Interviewer: What surface does the binder cover?

Designer: A set of strands and neighbouring loops on a DUF6527 family protein from Gammaproteobacteria, with arginines on one side and hydrophobic residues on the other. Every structure and outcome here is predicted, not measured.

Interviewer: The target sequence is: MADVIRVDGPRASFTCPGCKARHTIMIAPSRPGTPVWTWNGRKDQPTFKPSILVTGTWPITDDEADRIMAGEKIEPEPFRCHSFVTDGRIRFLSDCTHEMAGETVDLVPEARP

The starting nanobody, numbered sequentially along its chain, is: QVQLQESGGGLVQAGGSLRLSCAVSGSDSNIVEMDWYRQAPGKQRELVASLYLDGTTEYADSVKGRFTITRDNAKNTVYLQMNSLKPEDTAVYYCHALALDSTSGYSLGAYWGQGTQVTVSS

Structure prediction before any mutation:
Amino acid sequence: MADVIRVDGPRASFTCPGCKARHTIMIAPSRPGTPVWTWNGRKDQPTFKPSILVTGTWPITDDEADRIMAGEKIEPEPFRCHSFVTDGRIRFLSDCTHEMAGETVDLVPEARP
Amino acid sequence: QVQLQESGGGLVQAGGSLRLSCAVSGSDSNIVEMDWYRQAPGKQRELVASLYLDGTTEYADSVKGRFTITRDNAKNTVYLQMNSLKPEDTAVYYCHALALDSTSGYSLGAYWGQGTQVTVSS
């Protein structure tokens, strides 16, 4: 069974299919005040607790970048990615702002040399 | 809130060098990861380089040995030094930060810059 997360010291990371970006959380202490998720110890079927909430702004599109470089003012769109990771599956809550809101999918294996 | 502004892009000949800068402002004390992504026309965005809170770095295989990510804490700026540039490095380069959200202690803020164009001519 292929690993779907990578663990480096106190960090666990995976590719989020909703955000199309890597999410990195702490699974062991590193700095005072840094939150630590519990991890079931499995890389092929990870479970993290509690949920993972990622907020921010959507990355600009190529078209929006061209318009900004031409001097147009564009306000970034806010985004929200709220999920549970259980036994290697990611369940997106309905408050996500991306296309996978409300869906549950398998995490994809990390491709690292 | 974290705000990111890239600069340093431009046109460069193959084999040349370029240094991208990402100025970080706002509430940046909770940043746990800084990254550079790039997106070429018609391709998916790809992770290029990462700098973690503990100073550890990672690189995509396609740029290992050529690119270096660093941070200058005094200037609150993250750099991507790009050496031995190739035409396939042509892309818009985006700075990205993951920071802890102050609300529950179990959330992350993801912040993107607006991007800077790098064009490598043959």

Binder D54, in CDR2, forms a salt bridge with target R11. Binder L108, in CDR3, lies against target V54 and makes backbone hydrogen bonds with target L53 and T55. Do D54I and L108F together make a worse binder?

Designer: Yes, it is predicted to bind worse. The pose is uncertain, and either the lost charge or the bulkier ring could be responsible.

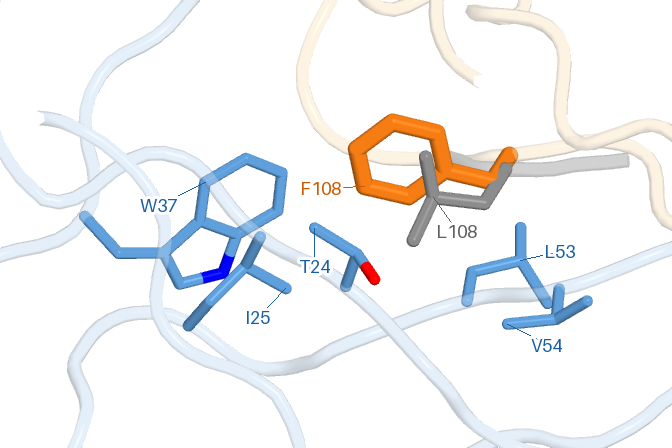
L108F beside target T24, I25, W37, L53 and V54, with the old side chain gray, the new one orange and the target blue. Throughout, dashed lines are the polar contacts of just the one model drawn; a bond that most other predictions lack is treated as absent in the text.

Interviewer: Which way does D54Q alone, replacing that partner of target R11, shift affinity?

Designer: Neither way; predicted affinity holds, so we keep the starting design. The new contacts are unclear, but the charge appears dispensable with glutamine there.

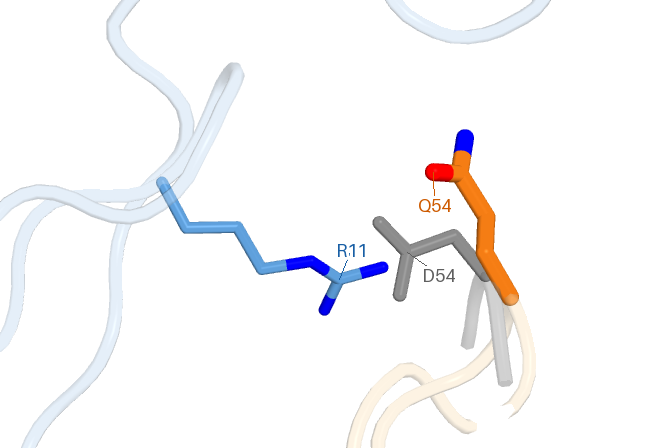
D54Q beside target R11.

Interviewer: Binder L100, in CDR3, rests on target T34 and P35. Does L100F make it stick better?

Designer: Yes, predicted binding improves, making this the best design so far. Phenylalanine keeps both contacts and adds target M26 and W37, probably because its broad ring covers more of this hydrophobic patch.

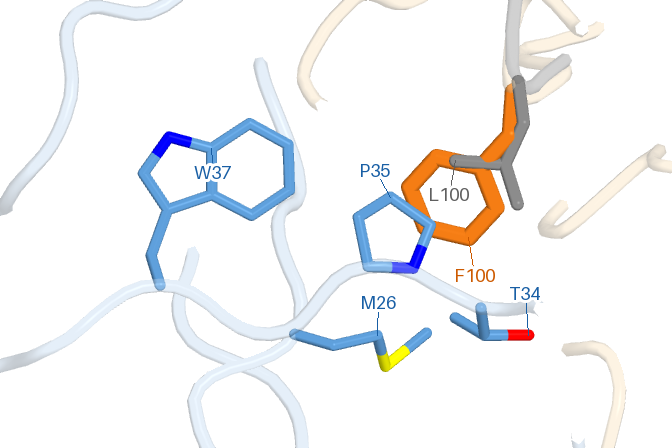
L100F with target M26, T34, P35 and W37.

Interviewer: Binder Y106, in CDR3, touches target P35, W37 and P50 and hydrogen-bonds to the backbone of target V36. Should I worry about Y106W?

Designer: Yes, binding is predicted to worsen greatly. No reliable pose emerges, but tryptophan lacks the hydroxyl and may be too large for this spot.

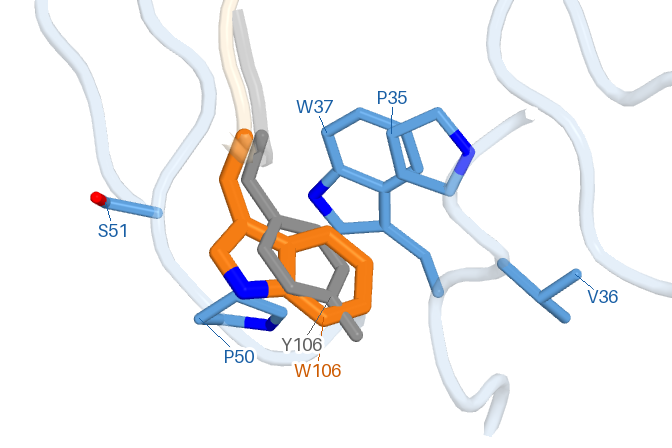
Y106W near target P35, V36, W37 and P50.

Interviewer: Binder E58, in CDR2, pairs with target R6 and R22, close to the like charge of target D8. How does E58Y, with L108N replacing the leucine on target V54, compare?

Designer: It is expected to bind more weakly than the best design so far. Losing salt bridges or hydrophobic contact could each hurt, but the pose is unresolved and the effects are inseparable here.

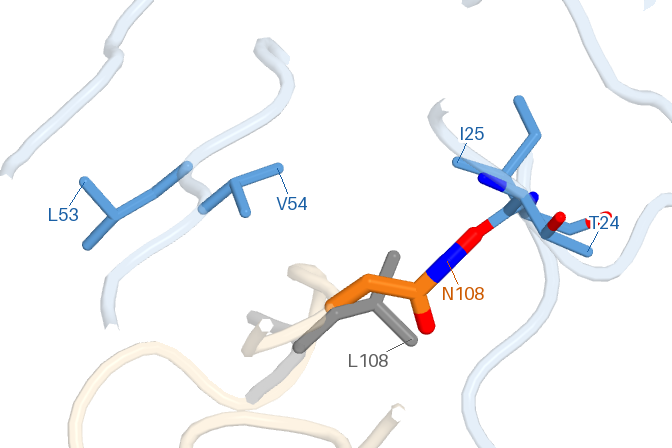
L108N near target T24, I25, L53 and V54.

Interviewer: Back at the salt bridge to target R11, does D54S make a worse binder?

Designer: Yes, in the prediction, and its placement is uncertain. Since glutamine is tolerated, charge loss alone is an unlikely explanation; serine may be too short to engage the arginine.

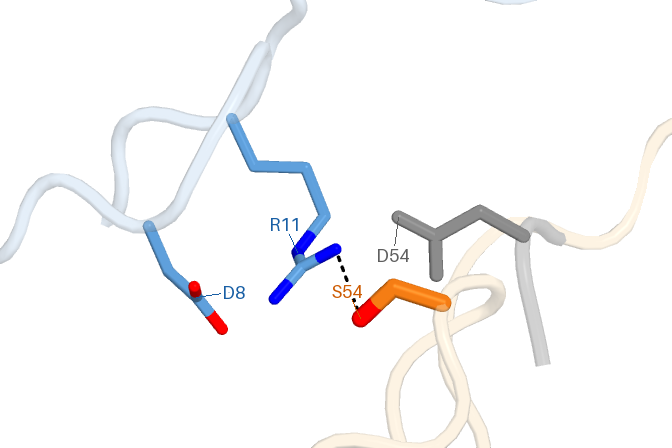
D54S near target D8 and R11.

Interviewer: Binder A110 makes backbone hydrogen bonds with target T55 and T57, while binder L108 covers target V54. Where do L108A and A110Y send affinity?

Designer: Steeply downward, by prediction, with no dependable pose. Alanine may leave a gap, or tyrosine may crowd the paired backbones.

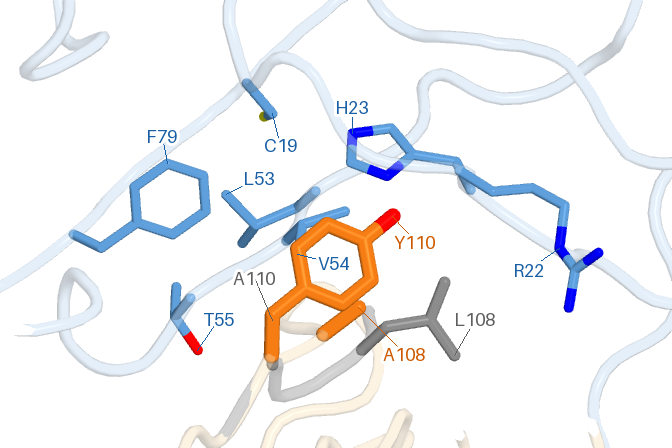
A110Y and L108A laid onto the earlier design's pose, near target R22, H23, V54, T55 and F79.

Interviewer: Binder L98, in CDR3, leans on target H23 and T24. Does L98G help it stick?

Designer: No, computed binding stays roughly level, and we keep leucine. Glycine makes no lasting contact; binder W112 gains target A21, while binder V32 loses target M26. The leucine's packing seems to contribute little.

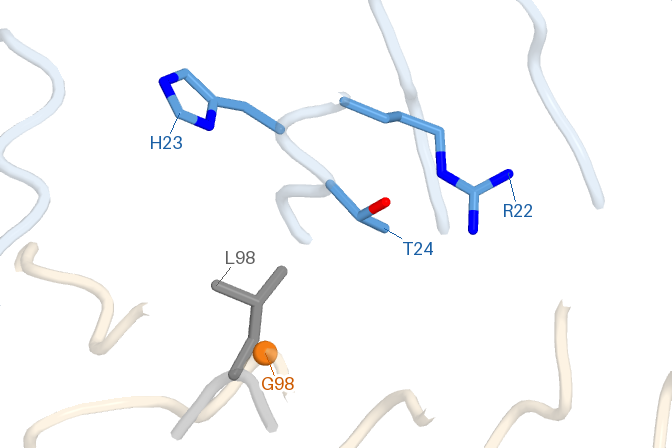
L98G beside target R22, H23 and T24.

Interviewer: Binder F100 spans target M26, T34, P35 and W37. Could F100K wreck binding?

Designer: Yes, it is predicted to be far worse. The pose is doubtful, but a charged side chain probably suits this patch much less than leucine or phenylalanine.

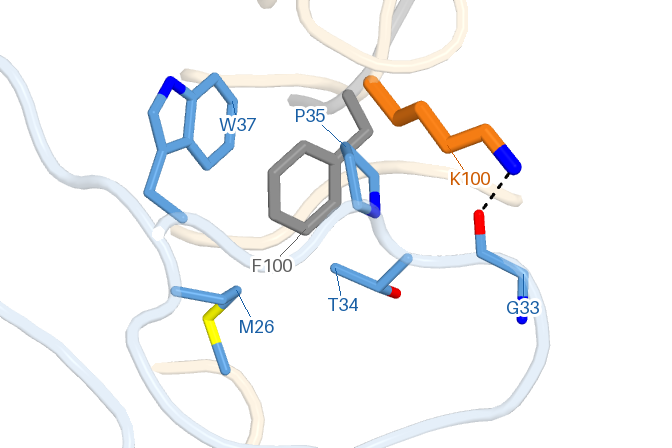
F100K near target M26, T34, P35 and W37.

Interviewer: Binder D28, in CDR1, has no stable target contact, and binder L53, in CDR2, lies against target R31. How does the design with D28I and L53S bind?

Designer: More tightly in the model, so both changes carry forward. I28 still makes no lasting contact, and S53 only grazes target R31. Binder I31 gains a backbone hydrogen bond to that arginine, and binder V32 moves from target M26 to T24. The loops may settle better, though neither change can be credited alone.

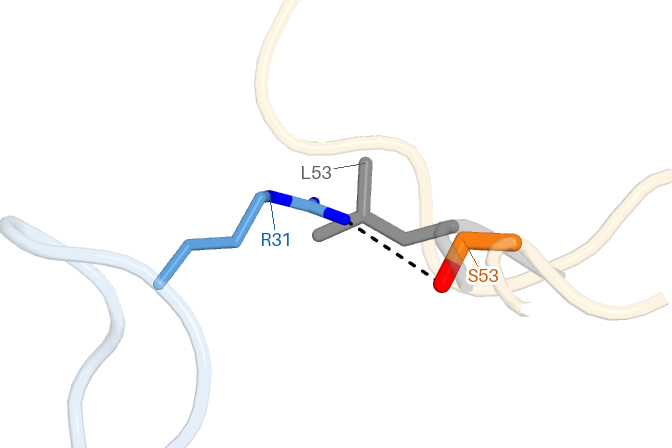
L53S beside target R31.

Interviewer: Binder G109, in CDR3, just brushes target T55. Is the binder worse after G109I?

Designer: No, it is predicted to bind far better and becomes the best design so far. Isoleucine still hardly meets T55, and binder L47 gains contact with target R22. Those contacts don't explain so large a gain. Perhaps a branched residue holds this stretch in the extended shape needed for strand pairing.

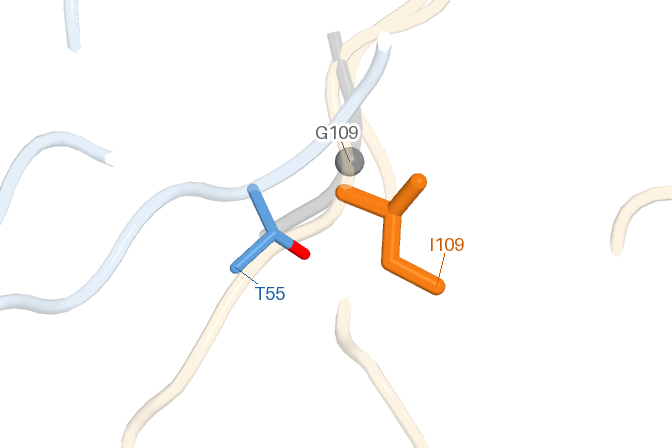
G109I beside target T55.

Interviewer: Next door, binder L108 still covers target V54. Which way does L108N alone move affinity?

Designer: Downward; affinity likely drops. Asparagine keeps the backbone bonds to target L53 and T55 and hydrogen-bonds to the backbone of target T24, while binder E58 picks up target P113. But the V54 contact goes, and polar bonding apparently cannot replace hydrophobic packing.

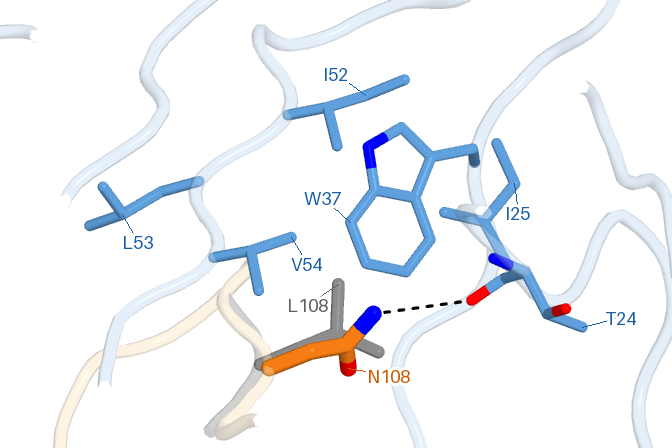
L108N among target T24, I25, W37, I52, L53 and V54.

Interviewer: Binder T56, in CDR2, hydrogen-bonds to target R11. Does T56I improve sticking?

Designer: No, predicted binding is about the same, so threonine stays. Isoleucine only skims R11, suggesting that the hydrogen bond adds little.

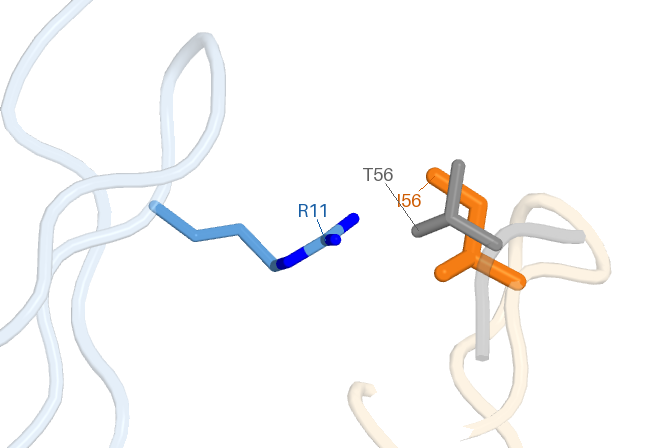
T56I beside target R11.

Interviewer: Binder I31, in CDR1, bonds through its backbone to target R31, and binder L108 sits on target V54. Should I31V with L108G worry me?

Designer: Yes, predicted binding is much worse. Valine keeps its bond, and glycine keeps the strand pairing with an added backbone bond to target T55, but loses V54. The missing leucine is the likelier cause, though this design doesn't isolate it.

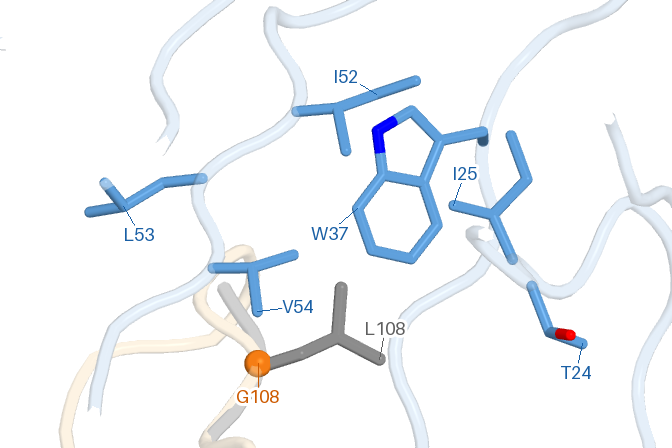
L108G among target T24, I25, W37, I52, L53 and V54.

Interviewer: How does L108D, at that same contact with target V54, compare with the best design so far?

Designer: It is expected to bind far more weakly. Aspartate keeps the pairing, adds a backbone bond to target T55 and even touches V54. The likely cost is burying a charge among hydrophobic residues.

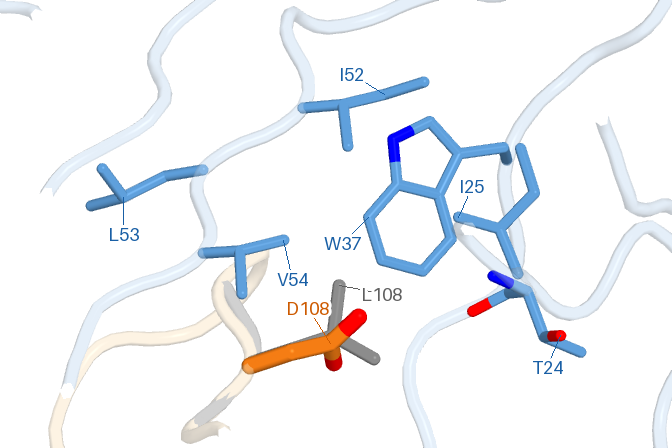
L108D among target T24, I25, W37, I52, L53 and V54.

Interviewer: Binder T103, in CDR3, has no persistent target contact. Does T103S make a worse binder?

Designer: No, it is predicted to bind about the same and isn't kept. Serine also stays clear, so the lost methyl probably matters little.

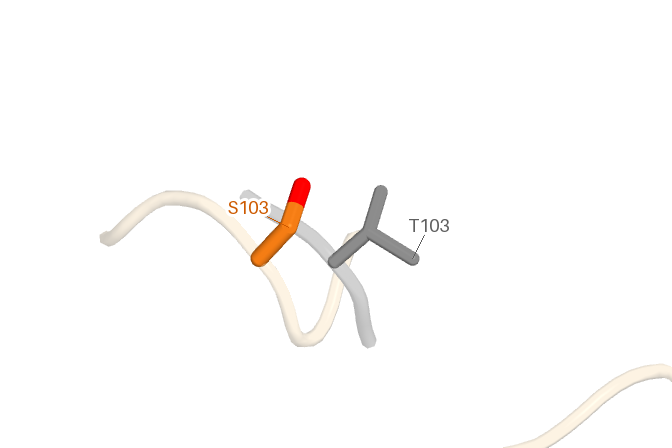
T103S, with no target residue close enough to draw.

Interviewer: Which design is best overall?

Designer: The one with D28I, L53S, L100F and G109I, predicted to bind far better than the start, with a confidently modelled interface.

Its sequence is: QVQLQESGGGLVQAGGSLRLSCAVSGSISNIVEMDWYRQAPGKQRELVASLYSDGTTEYADSVKGRFTITRDNAKNTVYLQMNSLKPEDTAVYYCHALAFDSTSGYSLIAYWGQGTQVTVSS

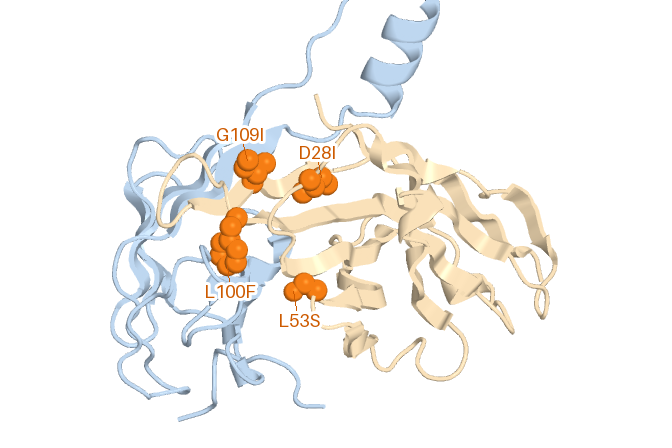
The final complex, with the target pale blue, the binder pale orange and changed side chains as orange spheres.

Interviewer: What does this target want from a binder?

Designer: The predictions favor hydrophobic CDR3 side chains and a paired backbone. That means phenylalanine at binder position 100 and tyrosine at 106 around target P35 and W37, leucine at 108 on target V54, and isoleucine at 109, between the residues that bond to target T55.

On the arginine side, acidic binder residues E33, D35 and E58 meet target R22, though none is tested alone, and position 54 favors aspartate or glutamine near target R11. Binder positions 56, 98 and 103 tolerate the changes tried.

The predictions argue against lysine at 100, tryptophan at 106, serine at 54 and, above all, replacing L108: every design that does so fares worse, even when its backbone bonds survive.